The target is the calponin-homology domain of mouse Filamin-B, a protein that cross-links actin filaments. The binding site is a mostly helical surface, where a helix near the start of the domain lies beside one near its end, with a loop along one edge. The binder is a 122-residue nanobody. All structures and binding effects here are model predictions, so experiments might tell a different story.

Target sequence: KIQQNTFTRWCNEHLKCVNKRIGNLQTDLSDGLRLIALLEVLSQKRMHHKYHQRPTFRQMKLENVSVALEFLDHESIKLVSIDSKAIVDGNLKLILGLVWTLILHYS

Starting nanobody: ELQLVESGGGLVQAGGSLTVSCAASGRTFSDLNMAWSRQAPGKERELVAGILSDDDTFYADTVKGRFTISRDNAKNTLYLQMNSLKPEDTAMYYCAALLIEDGGPPEFRLYWGQGTQVTVSG

In silico complex, binder last:
């Protein structure tokens, strides 16, 4: 889909500086690591809480994504009906809404 | 150059309905990534609804079930139907579009309209 390709490219332009890349936006945010990296690049801040560097289990992935969503809440960024399960499970509609929210806030 | 012009704002009573429109010109409208956002006085701009493909729409929690985003590619127009309006919906409503410019490294441009005021009184 044209919109998904555009958003993936937008994310990757920001992730270049930390040598990270998203190949599939639906699935590649599930462990939270690239989402956290993107947020730190966009905001020029660090996460307020520790997270798992090698999230091998679902619960670890949920915890990583929750760190990212809590960061956004701390930044007063209103999210579109998204929780950590939506991101870990690859709910594309909600992930695209999240990326659109980031574009509107940080652009 | 892409231009976005909103219209249809006005004063409406709580519980009422209103449709705002965004006319796009200067570029081909189809397949643009588009959204409605709003800014209330003293608040930061927030996403209200987005439309990313024919089937993919997104809504802020505060408007879900009450607002509907849609577009008419033949008329190059984006719409936001607002039902069950509340005083909290009072804001300047802005149309936005994200575009990739050709010619060298990819450049992302975010275009905004001038906004249309929606005022909901109790």
């Amino acid at each position: 889909k044209i919109q998904q390709n555009t958003f993936t490219r937008w994310c990757n332009e920001h992730l270049k500086c930390v040598n990270k890349r998203i190949g599939n936006l639906q699935t590649d945010l599930s462990d939270g690591l690239r989402l956290i990296a993107l947020l730190e690049v966009l905001s020029q801040k660090r996460m307020h809480h520790k997270y798992h560097q090698r999230p091998t289990f679902r619960q670890m992935k949920l915890e990583n994504v929750s760190v990212a969503l809590e960061f956004l809440d701390h930044e007063s960024i209103k999210l579109v009906s998204i929780d950590s399960k939506a991101i870990v499970d690859g709910n594309l509609k909600l992930i695209l809404g999240l990326v659109w929210t980031l574009i509107l806030h940080y652009s | 150059e892409l231009q976005l012009v909103e219209s249809g704002g006005g004063l409406v009573q709580a519980g009422g309905s209103l449709t705002v429109s965004c006319a796009a010109s200067g570029r081909t409208f189809s397949d643009l990534n588009m959204a409605w956002s709003r800014q209330a006085p003293g608040k930061e701009r927030e996403l209200v609804a987005g439309i990313l493909s024919d089937d993919d729409t997104f809504y802020a929690d505060t408007v879900k079930g009450r607002f509907t985003i849609s577009r008419d590619n033949a008329k190059n127009t984006l719409y936001l139907q607002m039902n069950s309006l509340k005083p909290e919906d009072t804001a300047m409503y802005y149309c936005a579009a994200l575009l990739i410019e050709d010619g060298g490294p990819p450049e992302f441009r975010l275009y905004w309209g001038q906004g249309t005021q929606v005022t909901v009184s109790g």

Residues are numbered sequentially along each chain, without an antibody numbering scheme. At the start, nanobody A35, L98 and L110 gather around target W100, while nanobody N33 and L52 lie against target Q3 and F7. The binder's CDR3 loop also covers target T6, R9, W10 and E13, and its framework reaches target V80, S81 and L104. Each candidate is compared with the baseline, the best design so far, and a mutation is kept only if predicted binding improves.

Q: What does M34->F, in the nanobody's CDR1, do?

A: Predicted binding is essentially unchanged. The methionine only grazes target W100, while the phenylalanine version makes a backbone hydrogen bond to it. Nanobody K64 gains a hydrogen bond to target S81, but L52 and D61 lose some packing, so the changes may offset one another.

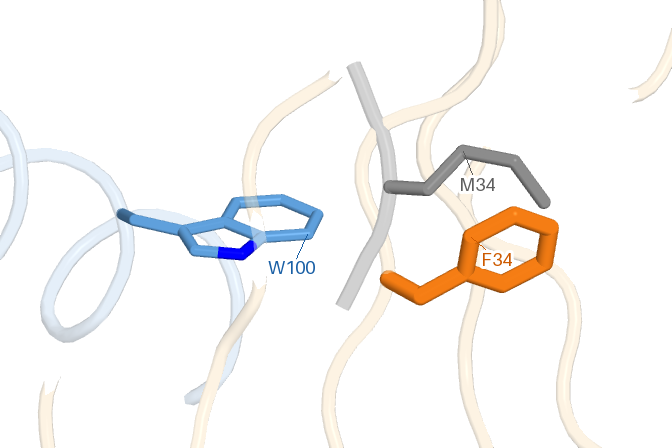
M34->F beside target W100, with the old side chain in gray, the new one in orange and the target in blue. These views use one predicted model apiece and draw its polar contacts as dashes; the text goes by what most predictions agree on, which may be fewer bonds.

Q: How does I100->M in CDR3 fare?

A: Computed binding stays about level. The branched isoleucine rests against target T6 and R9, and the more flexible methionine does too. Either hydrophobic chain seems able to cover the nonpolar parts of these residues.

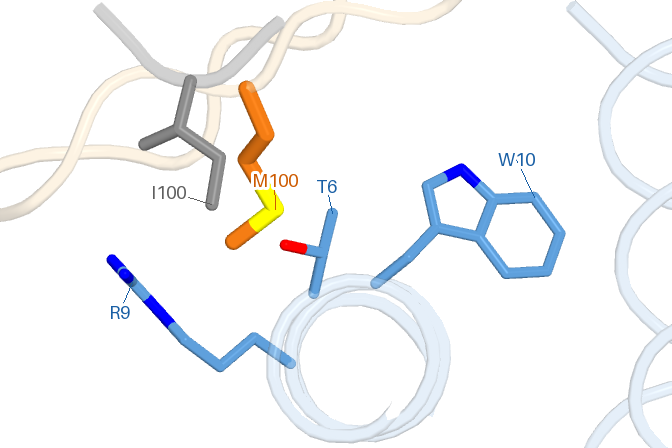
I100->M with target T6, R9 and W10.

Q: What happens with L98->W, also in CDR3?

A: There is a large predicted loss. Leucine sits among target F7, W100 and I103, a hydrophobic cluster spanning both helices. The tryptophan candidate cannot be placed reliably on the target, so its contacts are unknown. A plausible reading is that the double ring is too big for this space.

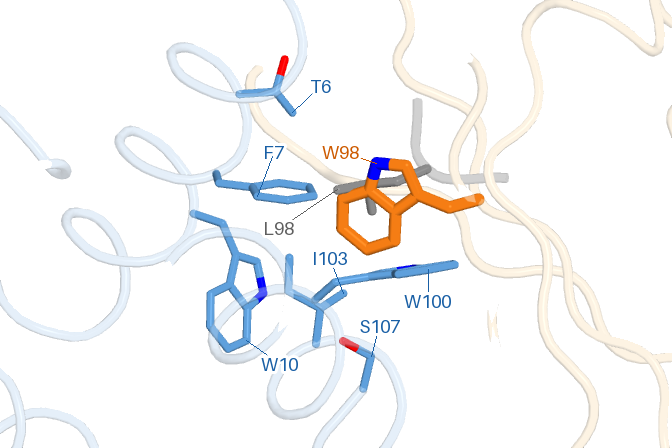
L98->W with target T6, F7, W10, W100, I103 and S107.

Q: What is the effect of N33->H in CDR1?

A: Predicted binding holds steady. Histidine keeps the asparagine's contacts with target Q3 and F7 and extends to target T6 and W100. Nanobody D54 gains a hydrogen bond to target Q3, while I100 leaves target R9. Touching more of the target brings no clear benefit here.

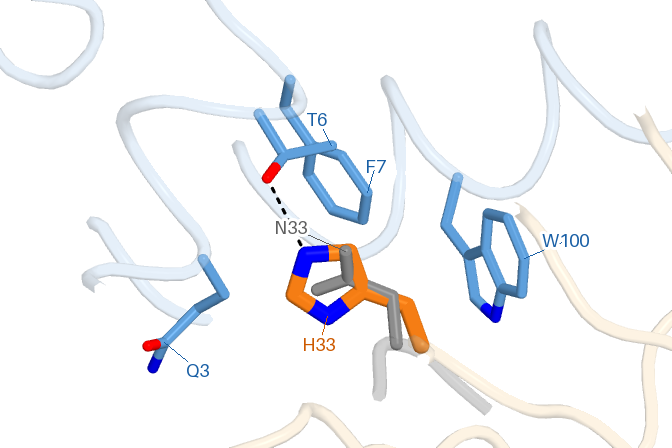
N33->H with target Q3, T6, F7 and W100.

Q: And M34->L, in the same loop?

A: This mutation is neutral in the prediction. Leucine, like methionine, hardly reaches target W100, although nanobody F58 picks up a contact with target V80. With three hydrophobic residues performing alike, the side chain at position 34 probably contributes little directly.

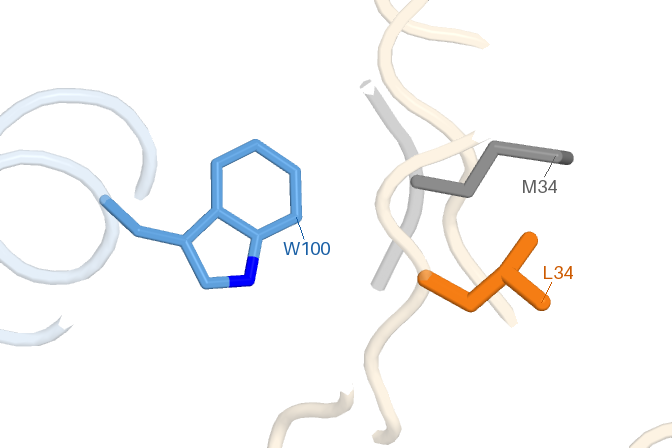
M34->L beside target W100.

Q: How does D55->W in CDR2 compare with the baseline?

A: Computed binding is about the same. Neither the aspartate nor the tryptophan has a lasting contact with the target, so the big ring apparently has nothing to bind. Elsewhere, nanobody N33 meets target W100 and L47 parts from target V80.

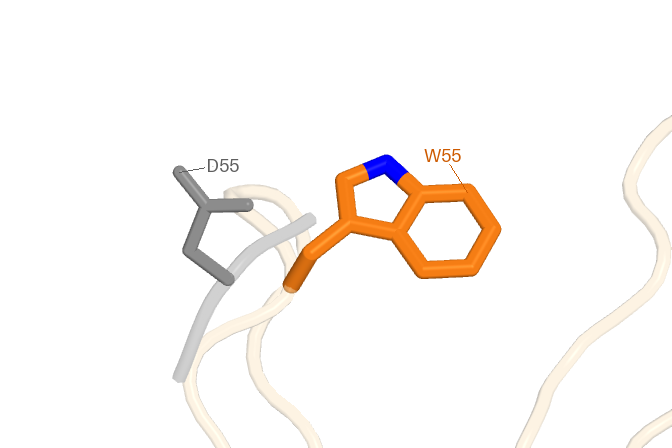
D55->W, with the old binder overlaid on the new pose and no target residue near enough to draw.

Q: What comes of F58->T in CDR2?

A: Predicted binding is roughly unchanged. The phenylalanine lies over target G97, whereas the small, polar threonine only brushes target W100. The nanobody shifts, bringing N33 against target W100 and taking L47 and D61 away from target V80 and S81. In this design, the ring appears dispensable.

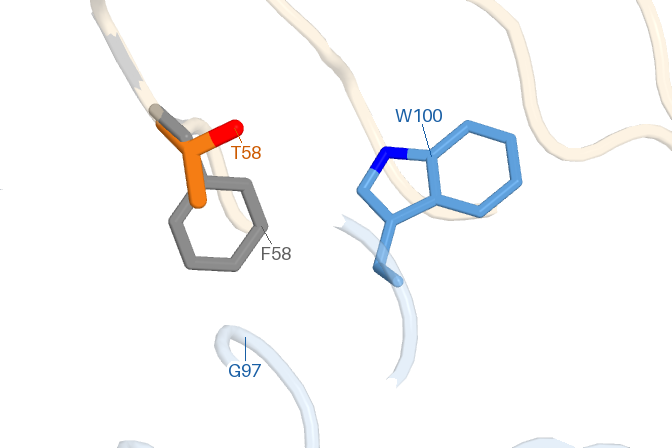
F58->T with target G97 and W100, the old binder overlaid on the new pose.

Q: What does I100->H do in CDR3?

A: There is no clear predicted gain or loss. Histidine gives up the isoleucine's packing against target T6 and R9, keeping only a glancing contact with the arginine. Together with the methionine result, this suggests that little depends on that packing.

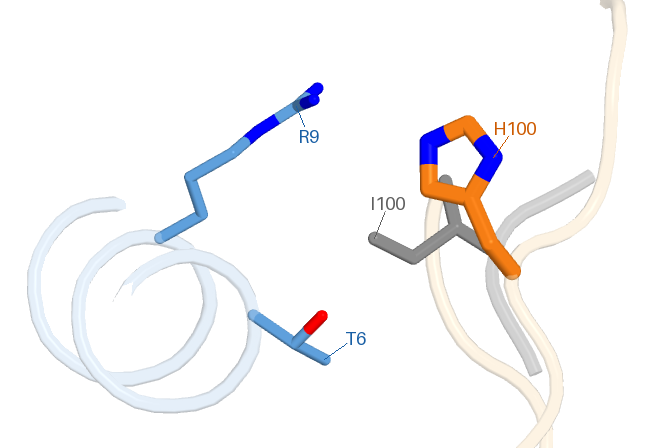
I100->H with target T6 and R9.

Q: How does S53->T in CDR2 turn out?

A: It brings a large predicted gain and becomes part of the baseline. Serine scarcely reaches target Q3, but threonine forms a hydrogen bond with it. Both carry a hydroxyl, and threonine's extra methyl may help hold that group toward the glutamine's amide.

The whole nanobody also resettles. Its N33 meets target W100, its A35 meets target L104, and its L47 leaves target V80. Nanobody D61 trades its contacts with target S81 for a backbone-to-backbone hydrogen bond with target K78. The gain may reflect this new seating as well as the local bond.

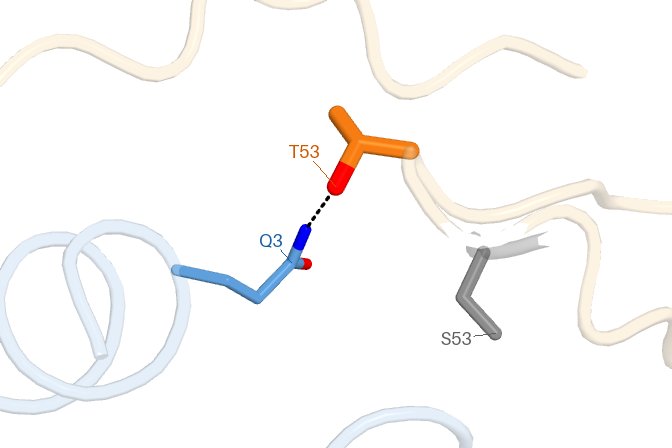
S53->T with target Q3, the old binder overlaid on the new pose.

Q: With T53 in place, what does F58->W do?

A: Computed binding goes down sharply. In this baseline, the phenylalanine lies along target K93, L94 and G97, where glycine's lack of a side chain lets a ring approach the helix. Tryptophan sits against target L79 and W100 instead. Nanobody M34 loses its backbone hydrogen bond to target W100, and A35 and L52 lose target L104 and L96, respectively. The larger ring probably disturbs the fit well beyond its own position.

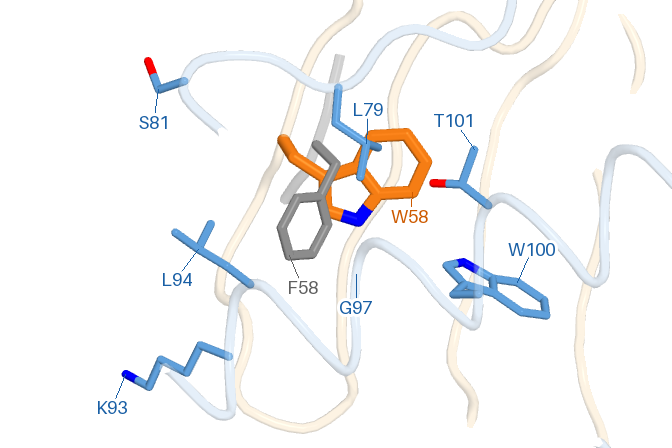
F58->W with target residues including L79, K93, L94, G97 and W100.

Q: What about N33->P in CDR1?

A: Predicted binding is improved, and P33 joins T53 in the baseline. Asparagine hydrogen-bonds to target Q3 and touches target W100. Proline gives up that bond but fits its compact, nonpolar ring against target Q3, F7 and W100, a reasonable match for a partly aromatic surface. Nanobody T53 adds packing and a backbone hydrogen bond to target Q3, and L52 reaches target F7. These gains seem to outweigh the loss of the bond between nanobody D61 and target K78.

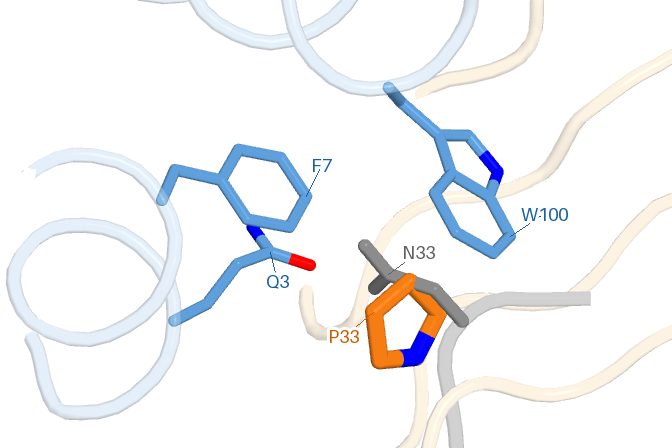
N33->P with target Q3, F7 and W100.

Q: How does the design respond to L98->V in CDR3?

A: Computed binding hardly moves. The shorter valine keeps target W100 but no longer reaches target F7. Other contacts reshuffle, with nanobody F108 gaining target I103 and Y59 losing its backbone bond to target V80. Position 98 seems to accept a little trimming much more readily than the bulk of tryptophan.

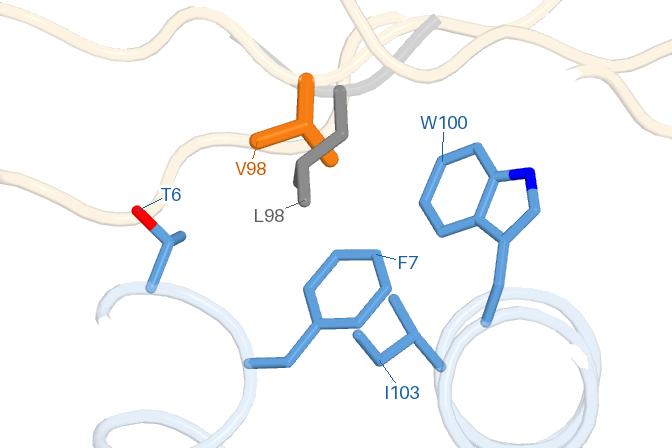
L98->V with target T6, F7, W100 and I103.

Q: What follows from P33->H in CDR1?

A: Predicted binding is greatly reduced. Histidine retains target Q3 and F7 and adds a hydrogen bond to target T6, but drops the proline's contact with target W100. Nanobody L52 also loses that tryptophan, and T53 loses its backbone bond to target Q3. Histidine is neutral as a replacement for asparagine in the starting design, so the cost here likely comes from undoing the arrangement built around P33 and T53.

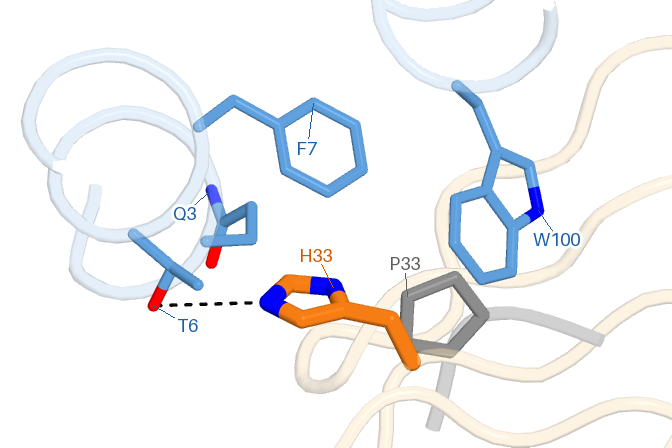
P33->H with target Q3, T6, F7 and W100.

Q: Where does F58->L in CDR2 leave the design?

A: It is about level with the baseline in predicted binding. Leucine stays on target G97 and exchanges target K93 and L94 for L79 and V80 in the target's loop. Next door, nanobody Y59 moves its backbone hydrogen bond from target V80 to L79. Once again, a smaller residue is tolerated here.

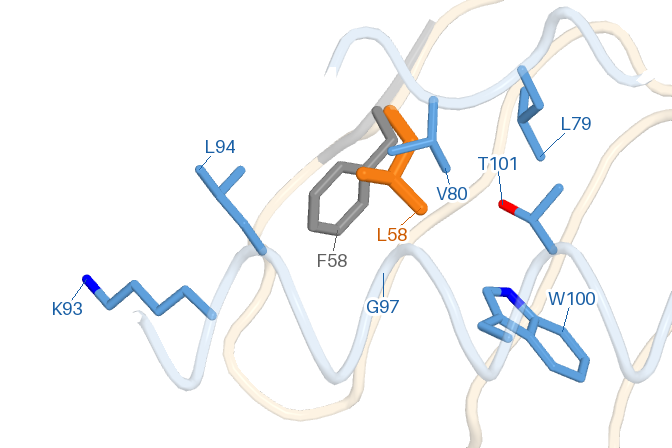
F58->L with target residues including L79, V80, K93, L94 and G97.

Q: What does the neighbouring mutation Y59->Q do?

A: Computed binding goes up, so Q59 is carried forward with P33 and T53. Glutamine keeps the tyrosine's backbone-to-backbone hydrogen bond with target V80 and also nestles against that valine. Nanobody D61 regains its backbone bond with target K78 and F58 reaches target W100, though A35 and L52 give up some packing. The slimmer, more flexible side chain may let this stretch of the nanobody lie closer along the target's loop.

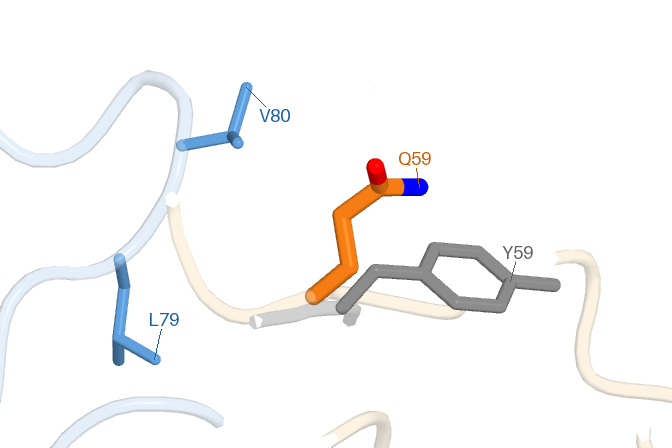
Y59->Q with target L79 and V80.

Q: On this baseline, how does F58->Y fare?

A: The predicted loss is large. Phenylalanine now contacts target L79, G97 and W100. Tyrosine hydrogen-bonds to the backbone of target K93 and lies against target L94 and G97. Meanwhile, nanobody Q59 loses its packing against target V80, and D61 lets go of target K78. Making room for the hydroxyl seems to pull the binder off the loop, at a cost the new bond does not repay.

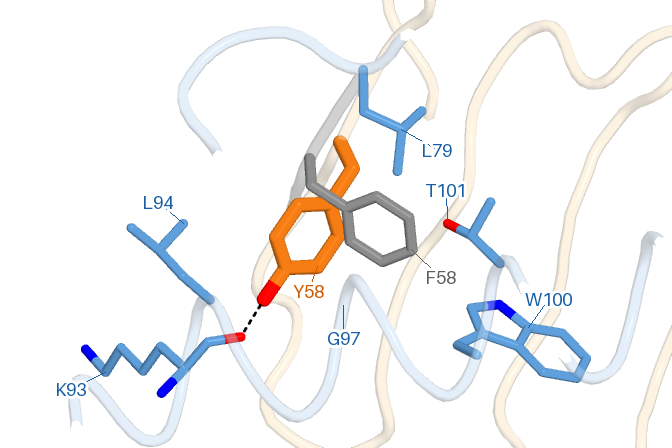
F58->Y with target L79, K93, L94, G97, W100 and T101.

Q: What is the result of I51->Y in CDR2?

A: Computed binding falls steeply. Isoleucine has only a faint contact with target W100, and the tyrosine version makes a backbone hydrogen bond to it. But the nanobody shifts: M34 loses its own backbone bond to that tryptophan, while L52's packing and T53's backbone bond to target Q3 both disappear. A new salt bridge between nanobody E46 and target K78 does not compensate. The bulky ring may force CDR2 out of its favourable position.

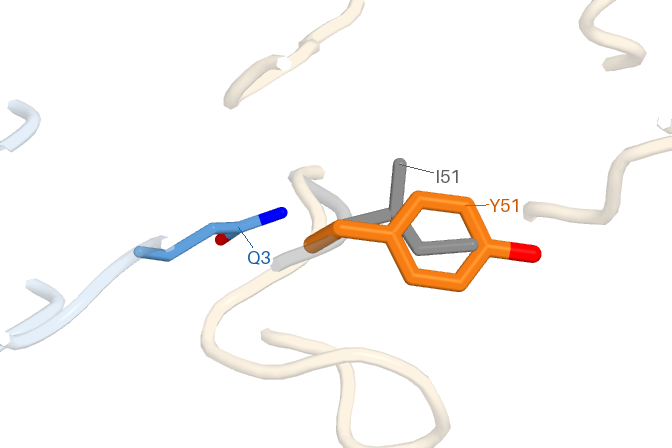
I51->Y with target Q3, the old binder overlaid on the new pose.

Q: How about F108->L in CDR3?

A: Predicted binding is effectively unchanged. Both side chains lean on target W10, and nanobody L52 regains target W100. A hydrophobic contact appears to be enough at position 108, with no need for an aromatic ring.

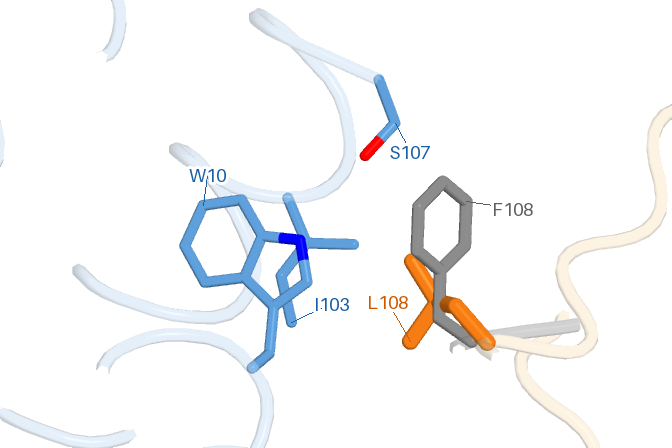
F108->L with target W10, I103 and S107.

Q: What does T57->Q in CDR2 do?

A: Predicted binding is reduced, and the baseline keeps its threonine. That residue just skims target K93, while glutamine finds no stable partner on the target. Nanobody A35 and L52 actually gain packing, so the contacts do not explain this loss.

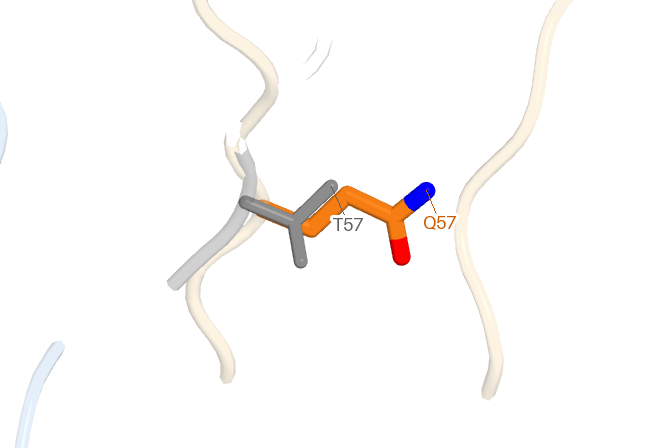
T57->Q, with no target residue near enough to draw.

The best design overall carries N33->P, S53->T and Y59->Q. Its predicted binding is greatly improved over the start, and its interface is modelled with confidence.

Final nanobody: ELQLVESGGGLVQAGGSLTVSCAASGRTFSDLPMAWSRQAPGKERELVAGILTDDDTFQADTVKGRFTISRDNAKNTLYLQMNSLKPEDTAMYYCAALLIEDGGPPEFRLYWGQGTQVTVSG

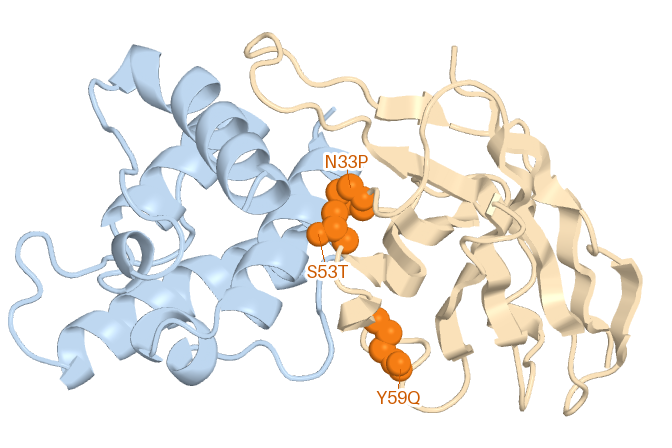
The final complex, with the target in pale blue, the nanobody in pale orange and the side chains that differ from the start as orange spheres.

The predictions favor a binder that surrounds target W100 with hydrophobic side chains and secures the surface on either side with hydrogen bonds. Nanobody P33, A35, F58, L98 and L110 all touch that tryptophan, and M34 adds a backbone bond. Nanobody P33 and L98 also cover target F7. On one side, the favored pairing is threonine at binder position 53, bonded to target Q3, with a compact proline at 33. On the other, glutamine is favored over tyrosine at binder position 59, with the backbones of Q59 and D61 bonded to target V80 and K78.

The models allow some freedom elsewhere in the binder: leucine or valine at 98, phenylalanine or something smaller at 58, phenylalanine or leucine at 108, and each of the alternatives tried at 34, 55 and 100. What they mainly disfavor is added bulk in and around the centre of the interface, namely tryptophan at 98, tryptophan or tyrosine at 58, tyrosine at 51 and histidine in place of P33. Glutamine at 57 is also predicted to be a step back. Several of these candidates make a new hydrogen bond and still lose computed binding, so the predictions favor adding a bond only where the fit around target Q3, W100 and the K78 to V80 loop is preserved.